Nanobody substitutions at the surface of Coil containing protein

An isoleucine on one helix of the target, Coil containing protein, marks the spot where the starting nanobody's CDR1 and CDR3 meet. Glutamates flank it on the helix, and a loop bearing a tyrosine lies alongside. All structures and binding effects described here are computed predictions, not experimental measurements.

Target sequence: MIAARFTQRANTITHKVANMNMKNFEYQHLPPHLQEISKPIGELAIAMNESLPDGEEKEIGLRKLLEAKDCLVRSKLGN

Starting nanobody: QVQLQESGGGSVQAGGSLRLSCVASGSFYIISRMDWYRQAPGKQRELVAGINILLITNYGDFVKGRFTISRDNAKNTVYLQMDSLKPEDTAVYYCAARESKFGEPPEDYWGHGTQVTVSS

Modelled complex:
Amino acid sequence: MIAARFTQRANTITHKVANMNMKNFEYQHLPPHLQEISKPIGELAIAMNESLPDGEEKEIGLRKLLEAKDCLVRSKLGN
Amino acid sequence: QVQLQESGGGSVQAGGSLRLSCVASGSFYIISRMDWYRQAPGKQRELVAGINILLITNYGDFVKGRFTISRDNAKNTVYLQMDSLKPEDTAVYYCAARESKFGEPPEDYWGHGTQVTVSS
């Protein structure tokens, strides 16, 4: 029975369940034309990560958002 | 580092209005959220209103539609329009900002506060 900060164990141990790494949303190193796509998505990711409770659904949602960003960036590159 | 400067405080009669402003300056990455807090003498600091980079807002229960928070992302400035002011709104109002970076813990910064005084 694990309370929260409880769910510190959950945060640490869910590293085994493939936690979403927010580092992957970083965009400042990208050329400006790719930042047109990656910047609004990175800002959305930060806003959602900070406003929503920790949990499996947030992790899945952020992973899907990252996948969408990568696809849209590839689309801009003509792939 | 983020520096926050509040302005727009002052004295007003009950039923009046004031508009507070807070400008974030300095060297920073993303200001993901900006908030107004207030503290009256002998009381705990309490959230008045907050707004994130997507312009999504939240308000303390005592506000009851009287205050409106807004944000200009291009100027890194947050505003608090305060209408229908009551003597109970007398407090020091503080701006707070959260700086966020990808893959690192966010950092919170506070302004020096601006006095709002509402007389009967």

Numbering runs sequentially along each chain, without an antibody scheme. Each candidate is made from and compared with the parent, the best design up to that point.

1. In the presence of R98Y/G103D, predicted binding appears greatly diminished. In the parent, these CDR3 residues are peripheral: Arg98 grazes target Glu50, and Gly103 grazes target Met22 and Lys23. The candidate has no reliable placement. Removing a positive charge and adding a negative one may suit this glutamate-rich site poorly, though such light contacts explain little.

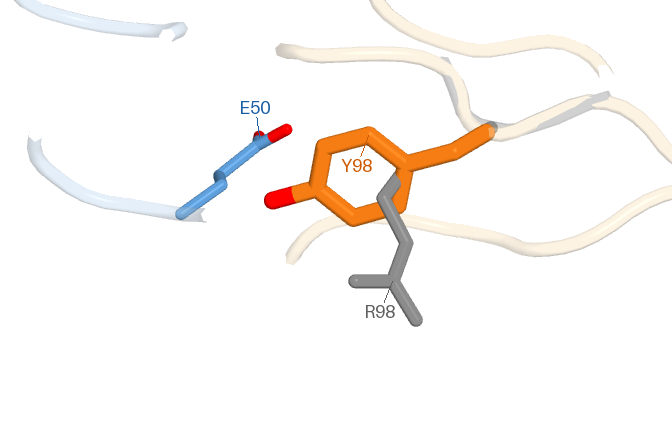
R98Y near target Glu50, overlaid on the parent's pose, with the old side chain gray, the new one orange and target residues blue. Dashes in these pictures mark polar contacts in a single prediction; a bond that most other predictions lack is treated as absent in the text.

2. For binding, F102R/G103V is predicted to be very harmful. The parent's Phe102, in CDR3, lies against target Met22, Phe25, Glu26, Tyr27, Gly42 and Ile46, bridging loop and helix. Arginine puts a charge into that largely nonpolar patch, while valine restricts the backbone next door. Either could explain why no convincing complex emerges.

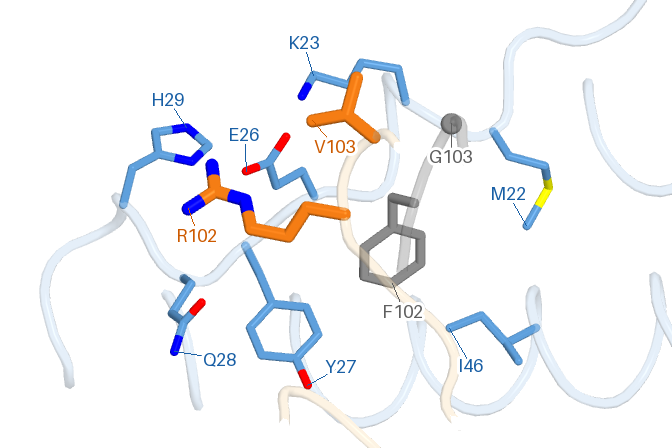
F102R/G103V overlaid on the parent's pose, among target residues including Met22, Tyr27 and Ile46.

3. When S32Y/I53H/F102M is modeled, the complex is severely destabilized. In the parent, Ser32 of CDR1 hydrogen-bonds to target Glu50, and Ile53 of CDR2 rests on target Glu43. Tyrosine is probably too long to reproduce the serine's bond, histidine is more polar than isoleucine, and methionine lacks the flat ring of Phe102. With the pose uncertain, their contributions cannot be separated.

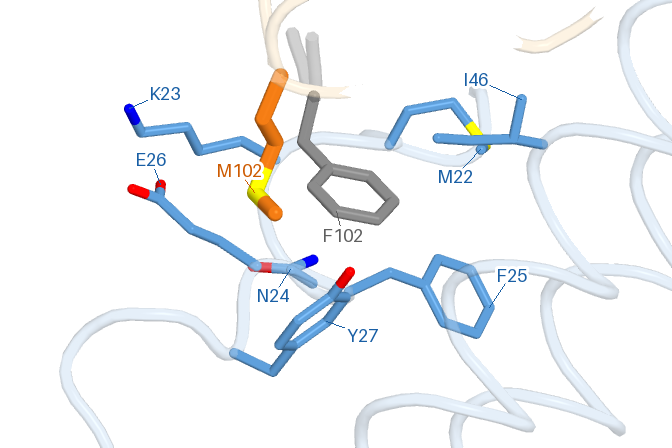
F102M overlaid on the parent's pose, with target Met22, Phe25, Tyr27 and Ile46.

4. With L54V/G103R, the binder's predicted hold on the target is tighter. Val54 in CDR2 keeps the leucine's contacts with target Leu44 and Ala47, so a smaller hydrophobe suffices. Where Gly103 hardly reached the target, Arg103 lies along Lys23 and Glu26 and forms a salt bridge with the latter. That pairing plausibly outweighs the nearby positive charge of Lys23, although neither substitution is tested alone. This candidate becomes the parent.

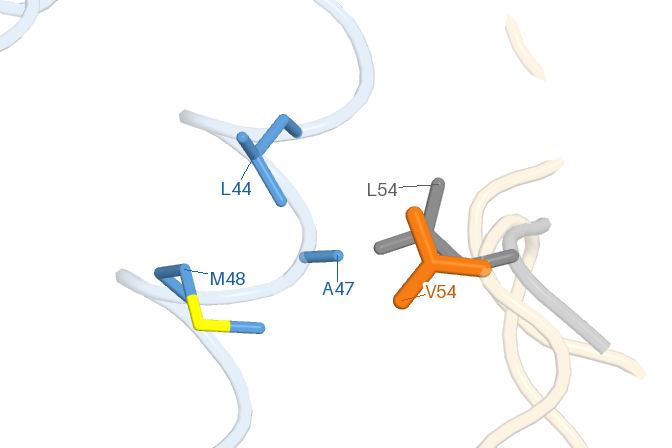
L54V beside target Leu44, Ala47 and Met48.

5. Introduced into this parent, I53N/S100L is a major setback for predicted binding. Ile53 offers a nonpolar surface to target Glu43, and Ser100 in CDR3 sits against target Ile46 while hydrogen-bonding to Glu50. Asparagine reduces that nonpolar surface, and leucine adds bulk with no hydroxyl, which may be why the candidate finds no settled position.

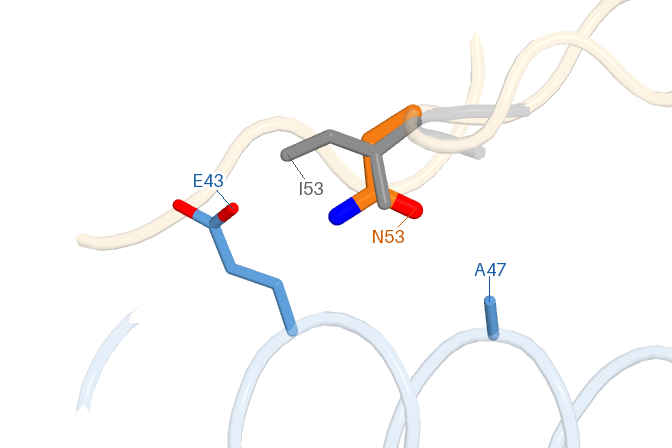
I53N overlaid on the parent's pose, near target Glu43 and Ala47.

6. In the presence of Y29K/R98H/F102L, predicted binding appears much weaker. The parent's Tyr29 in CDR1 leans on target Gln28, Arg98 skims target Glu50, and Phe102 spans the nonpolar patch. The new pose is too uncertain to assign contacts. Leucine preserves hydrophobicity at 102 but covers less surface, a likely cost here.

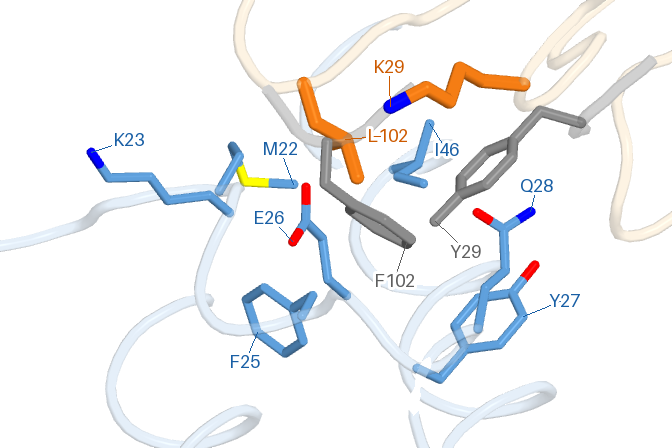
F102L and Y29K with target residues including Phe25, Tyr27, Gln28 and Ile46.

7. For binding, F102G/R103G is computed to be strongly detrimental. Both glycines only brush the target around Met22, Lys23 and Glu26, so the ring's packing and the salt bridge are gone. Binder Ser100 also leaves target Ile46, and a new contact from binder Tyr29 to target Glu26 does not compensate. The starting design managed with glycine at 103, which points toward the missing ring as an important loss.

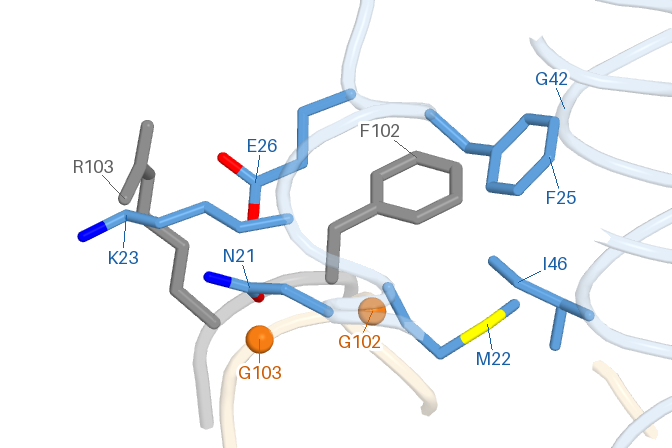
F102G/R103G with target residues including Met22, Lys23, Glu26 and Ile46.

8. When F28N/I30V/I56V is modeled, the complex is stabilized. In CDR1, Phe28 had no steady contact, whereas Asn28 makes a hydrogen bond involving backbone with target Gln28. Val30 keeps target Ile46 but gives up Tyr27, and Val56 in CDR2 loses a faint touch on target Met48. Binder Tyr29 eases off target Gln28, and Phe102 off target Gly42. Farther away, binder Asp35 and framework Tyr37 now hydrogen-bond to the backbone of target Ile2, against which Asp35 also packs. The gain may therefore owe something to engagement of the target's N-terminus. All three substitutions are carried forward.

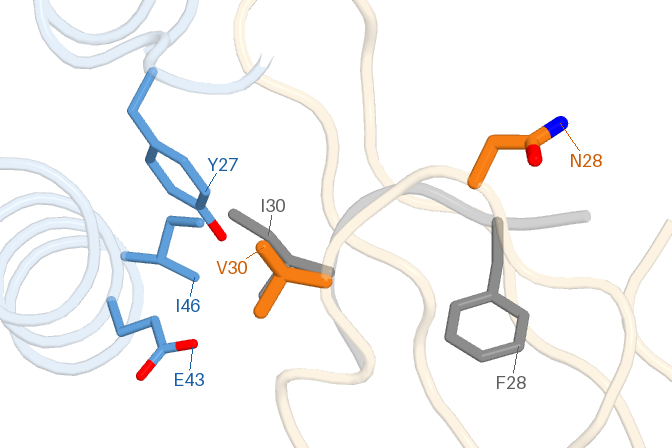
I30V and F28N near target Tyr27, Glu43 and Ile46, with the old binder overlaid on the new pose.

9. With R33G/S100F/F102G, the predicted hold is far looser. In the parent, Arg33 of CDR1 grazes target Met1 and Ile2, Ser100 bonds to target Glu50, and Phe102 supplements its packing with a main-chain hydrogen bond to target Lys23. No dependable pose remains. A ring at 100 apparently cannot stand in for one at 102, and it also costs the serine's hydroxyl.

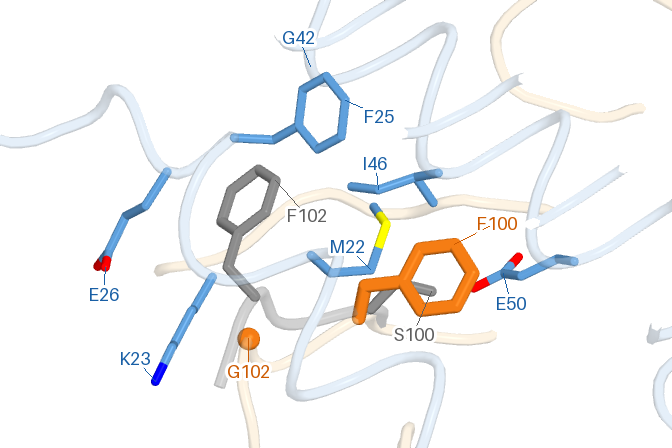
F102G and S100F overlaid on the parent's pose, with target residues including Phe25, Ile46 and Glu50.

10. Introduced together, Y29W/S32D/P106Y are a large setback for predicted binding. The parent's Tyr29 only skims target Gln28, Ser32 bonds to target Glu50, and Pro106 in CDR3 rests on target His15. Aspartate at 32 would face another carboxylate, and losing the proline could relax the loop. Both are plausible reasons why the candidate cannot be placed reliably.

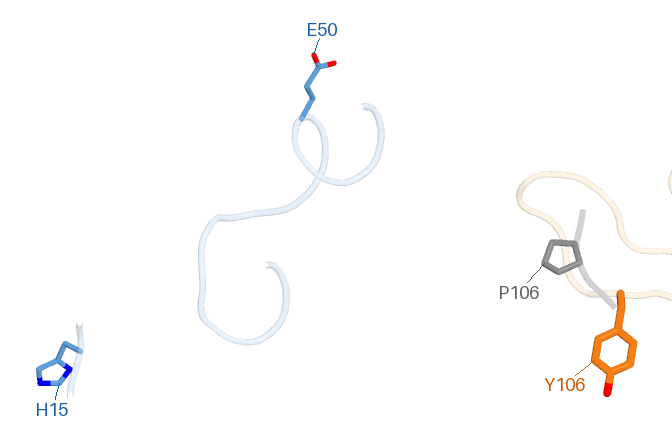
P106Y with target His15 and Glu50.

11. In the presence of A96R/R98W/P105L, predicted binding appears sharply reduced. In the parent's CDR3, Ala96 lightly touches target Ile2, Arg98 packs against it, and Pro105 meets target His15. The candidate's pose is unresolved. Bulkier residues at 96 and 98 may crowd the target's N-terminus, while leucine removes a backbone constraint.

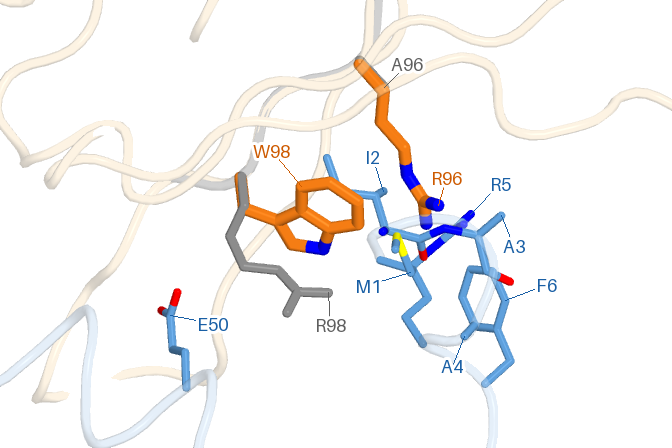
R98W and A96R overlaid on the parent's pose, with target Met1 through Phe6 and Glu50.

12. For binding, Y29L/D35V/S100V is predicted to be highly damaging. Tyr29 has little contact with target Gln28 to lose, but Asp35 hydrogen-bonds to the backbone of target Ile2, and Ser100 to target Glu50. Valine side chains can make neither bond, which probably contributes to the absence of a credible complex.

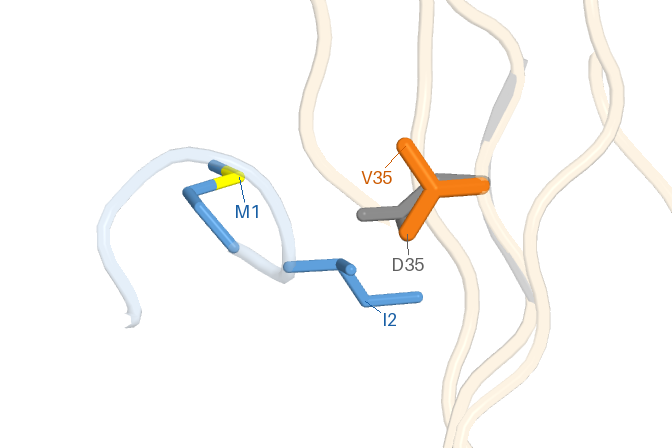
D35V overlaid on the parent's pose, beside target Met1 and Ile2.

13. When Y29G/L55G/T57Y is modeled, the complex becomes more stable. Gly29 grazes target Gln28 much as the tyrosine did, and CDR2 positions 55 and 57 make no steady contact before or after. Binder Phe102 regains target Gly42, while binder Asn28 loses its bond to target Gln28. These contacts do not account for the gain; an effect on loop shape is possible. This candidate becomes the parent.

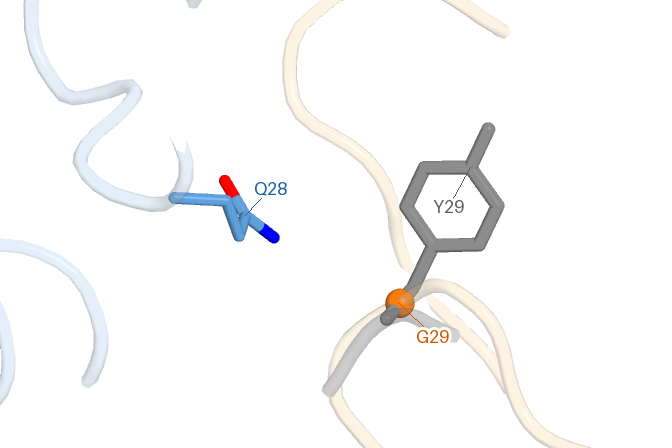
Y29G beside target Gln28.

14. With F102L/R103W, the predicted hold is much looser. The parent's Phe102 now reaches target Gln28 as well as its earlier partners, and Arg103 pairs with target Glu26. Leucine would fill less of the patch, and tryptophan cannot form a salt bridge. The candidate has no well-defined pose, suggesting that hydrophobicity alone is insufficient here.

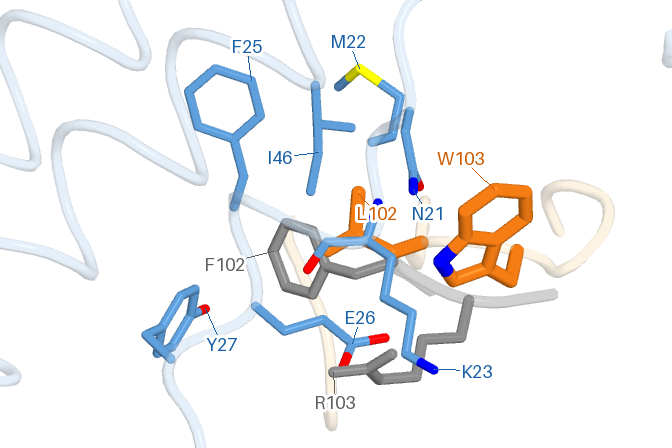
F102L/R103W with target residues including Lys23, Phe25, Glu26 and Ile46.

15. Introduced into this parent, I53T/P106E is a severe setback for predicted binding. Ile53 packed against target Glu43, whereas the smaller, more polar Thr53 only skims Glu43 and Ala47. Pro106 had no steady contact in this parent, and Glu106 just reaches target His15. Thinner packing and a less constrained CDR3 may both contribute, though the contact changes are modest for so large a drop.

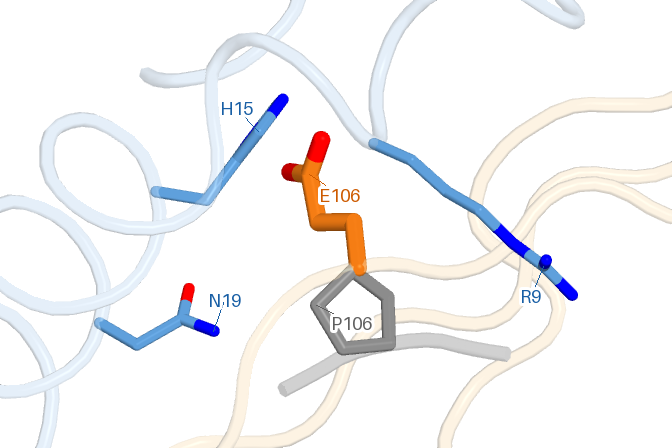
P106E near target Arg9, His15 and Asn19.

16. In the presence of R98D/F102M, predicted binding appears greatly diminished. The parent's Arg98 lies against target Phe6, and Phe102 covers the patch between loop and helix. Aspartate shortens the side chain and reverses its charge, while methionine exchanges a rigid ring for a flexible chain. Either might explain the lack of a trustworthy pose.

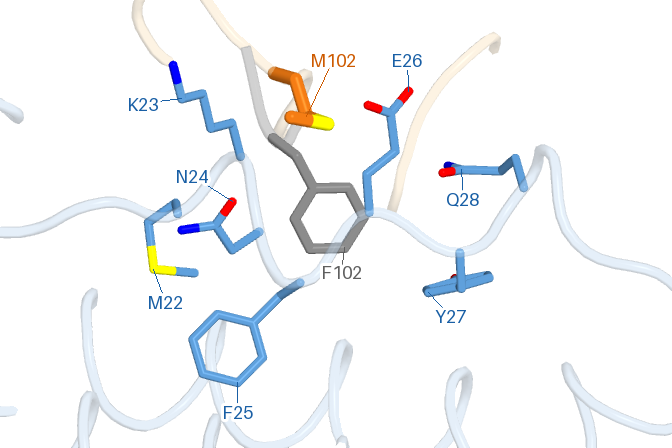
F102M overlaid on the parent's pose, with target Met22 through Gln28.

The best design is candidate 13, which carries F28N/Y29G/I30V/L54V/L55G/I56V/T57Y/G103R. It is predicted to bind far better than the starting nanobody, and its interface is modeled with confidence.

Final nanobody: QVQLQESGGGSVQAGGSLRLSCVASGSNGVISRMDWYRQAPGKQRELVAGINIVGVYNYGDFVKGRFTISRDNAKNTVYLQMDSLKPEDTAVYYCAARESKFREPPEDYWGHGTQVTVSS

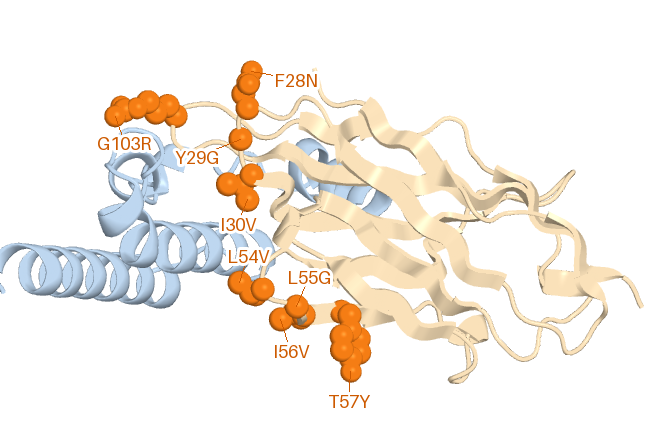
The final complex, with the target pale blue, the binder pale orange and side chains that differ from the start shown as orange spheres.

Because substitutions always come in groups, preferences at single positions are inferences. The predictions favor phenylalanine at binder position 102, against target Met22, Phe25, Tyr27 and Ile46, with arginine at 103 to pair with target Glu26. Along the target helix, they favor small hydrogen-bonding serines at binder 32 and 100 for Glu50, and aliphatic residues at binder 30, 53 and 54 for Ile46, Glu43 and the Leu44/Ala47 surface, respectively. Valine suffices at 30 and 54.

At the target's N-terminus, the favored binder has Asp35 and Tyr37 bonding to backbone, Leu47 against target Met1, Arg33 and Ala96 against target Ile2, Arg98 against target Phe6, and Asp108 touching both Ile2 and Phe6. Binder positions 29 and 55 can do without side chains. The predictions argue against replacing Phe102, even with leucine or methionine, or replacing Arg98. They also disfavor bulk or negative charge at 32, hydrophobes at 100, polar residues at 53, and removal of the CDR3 prolines.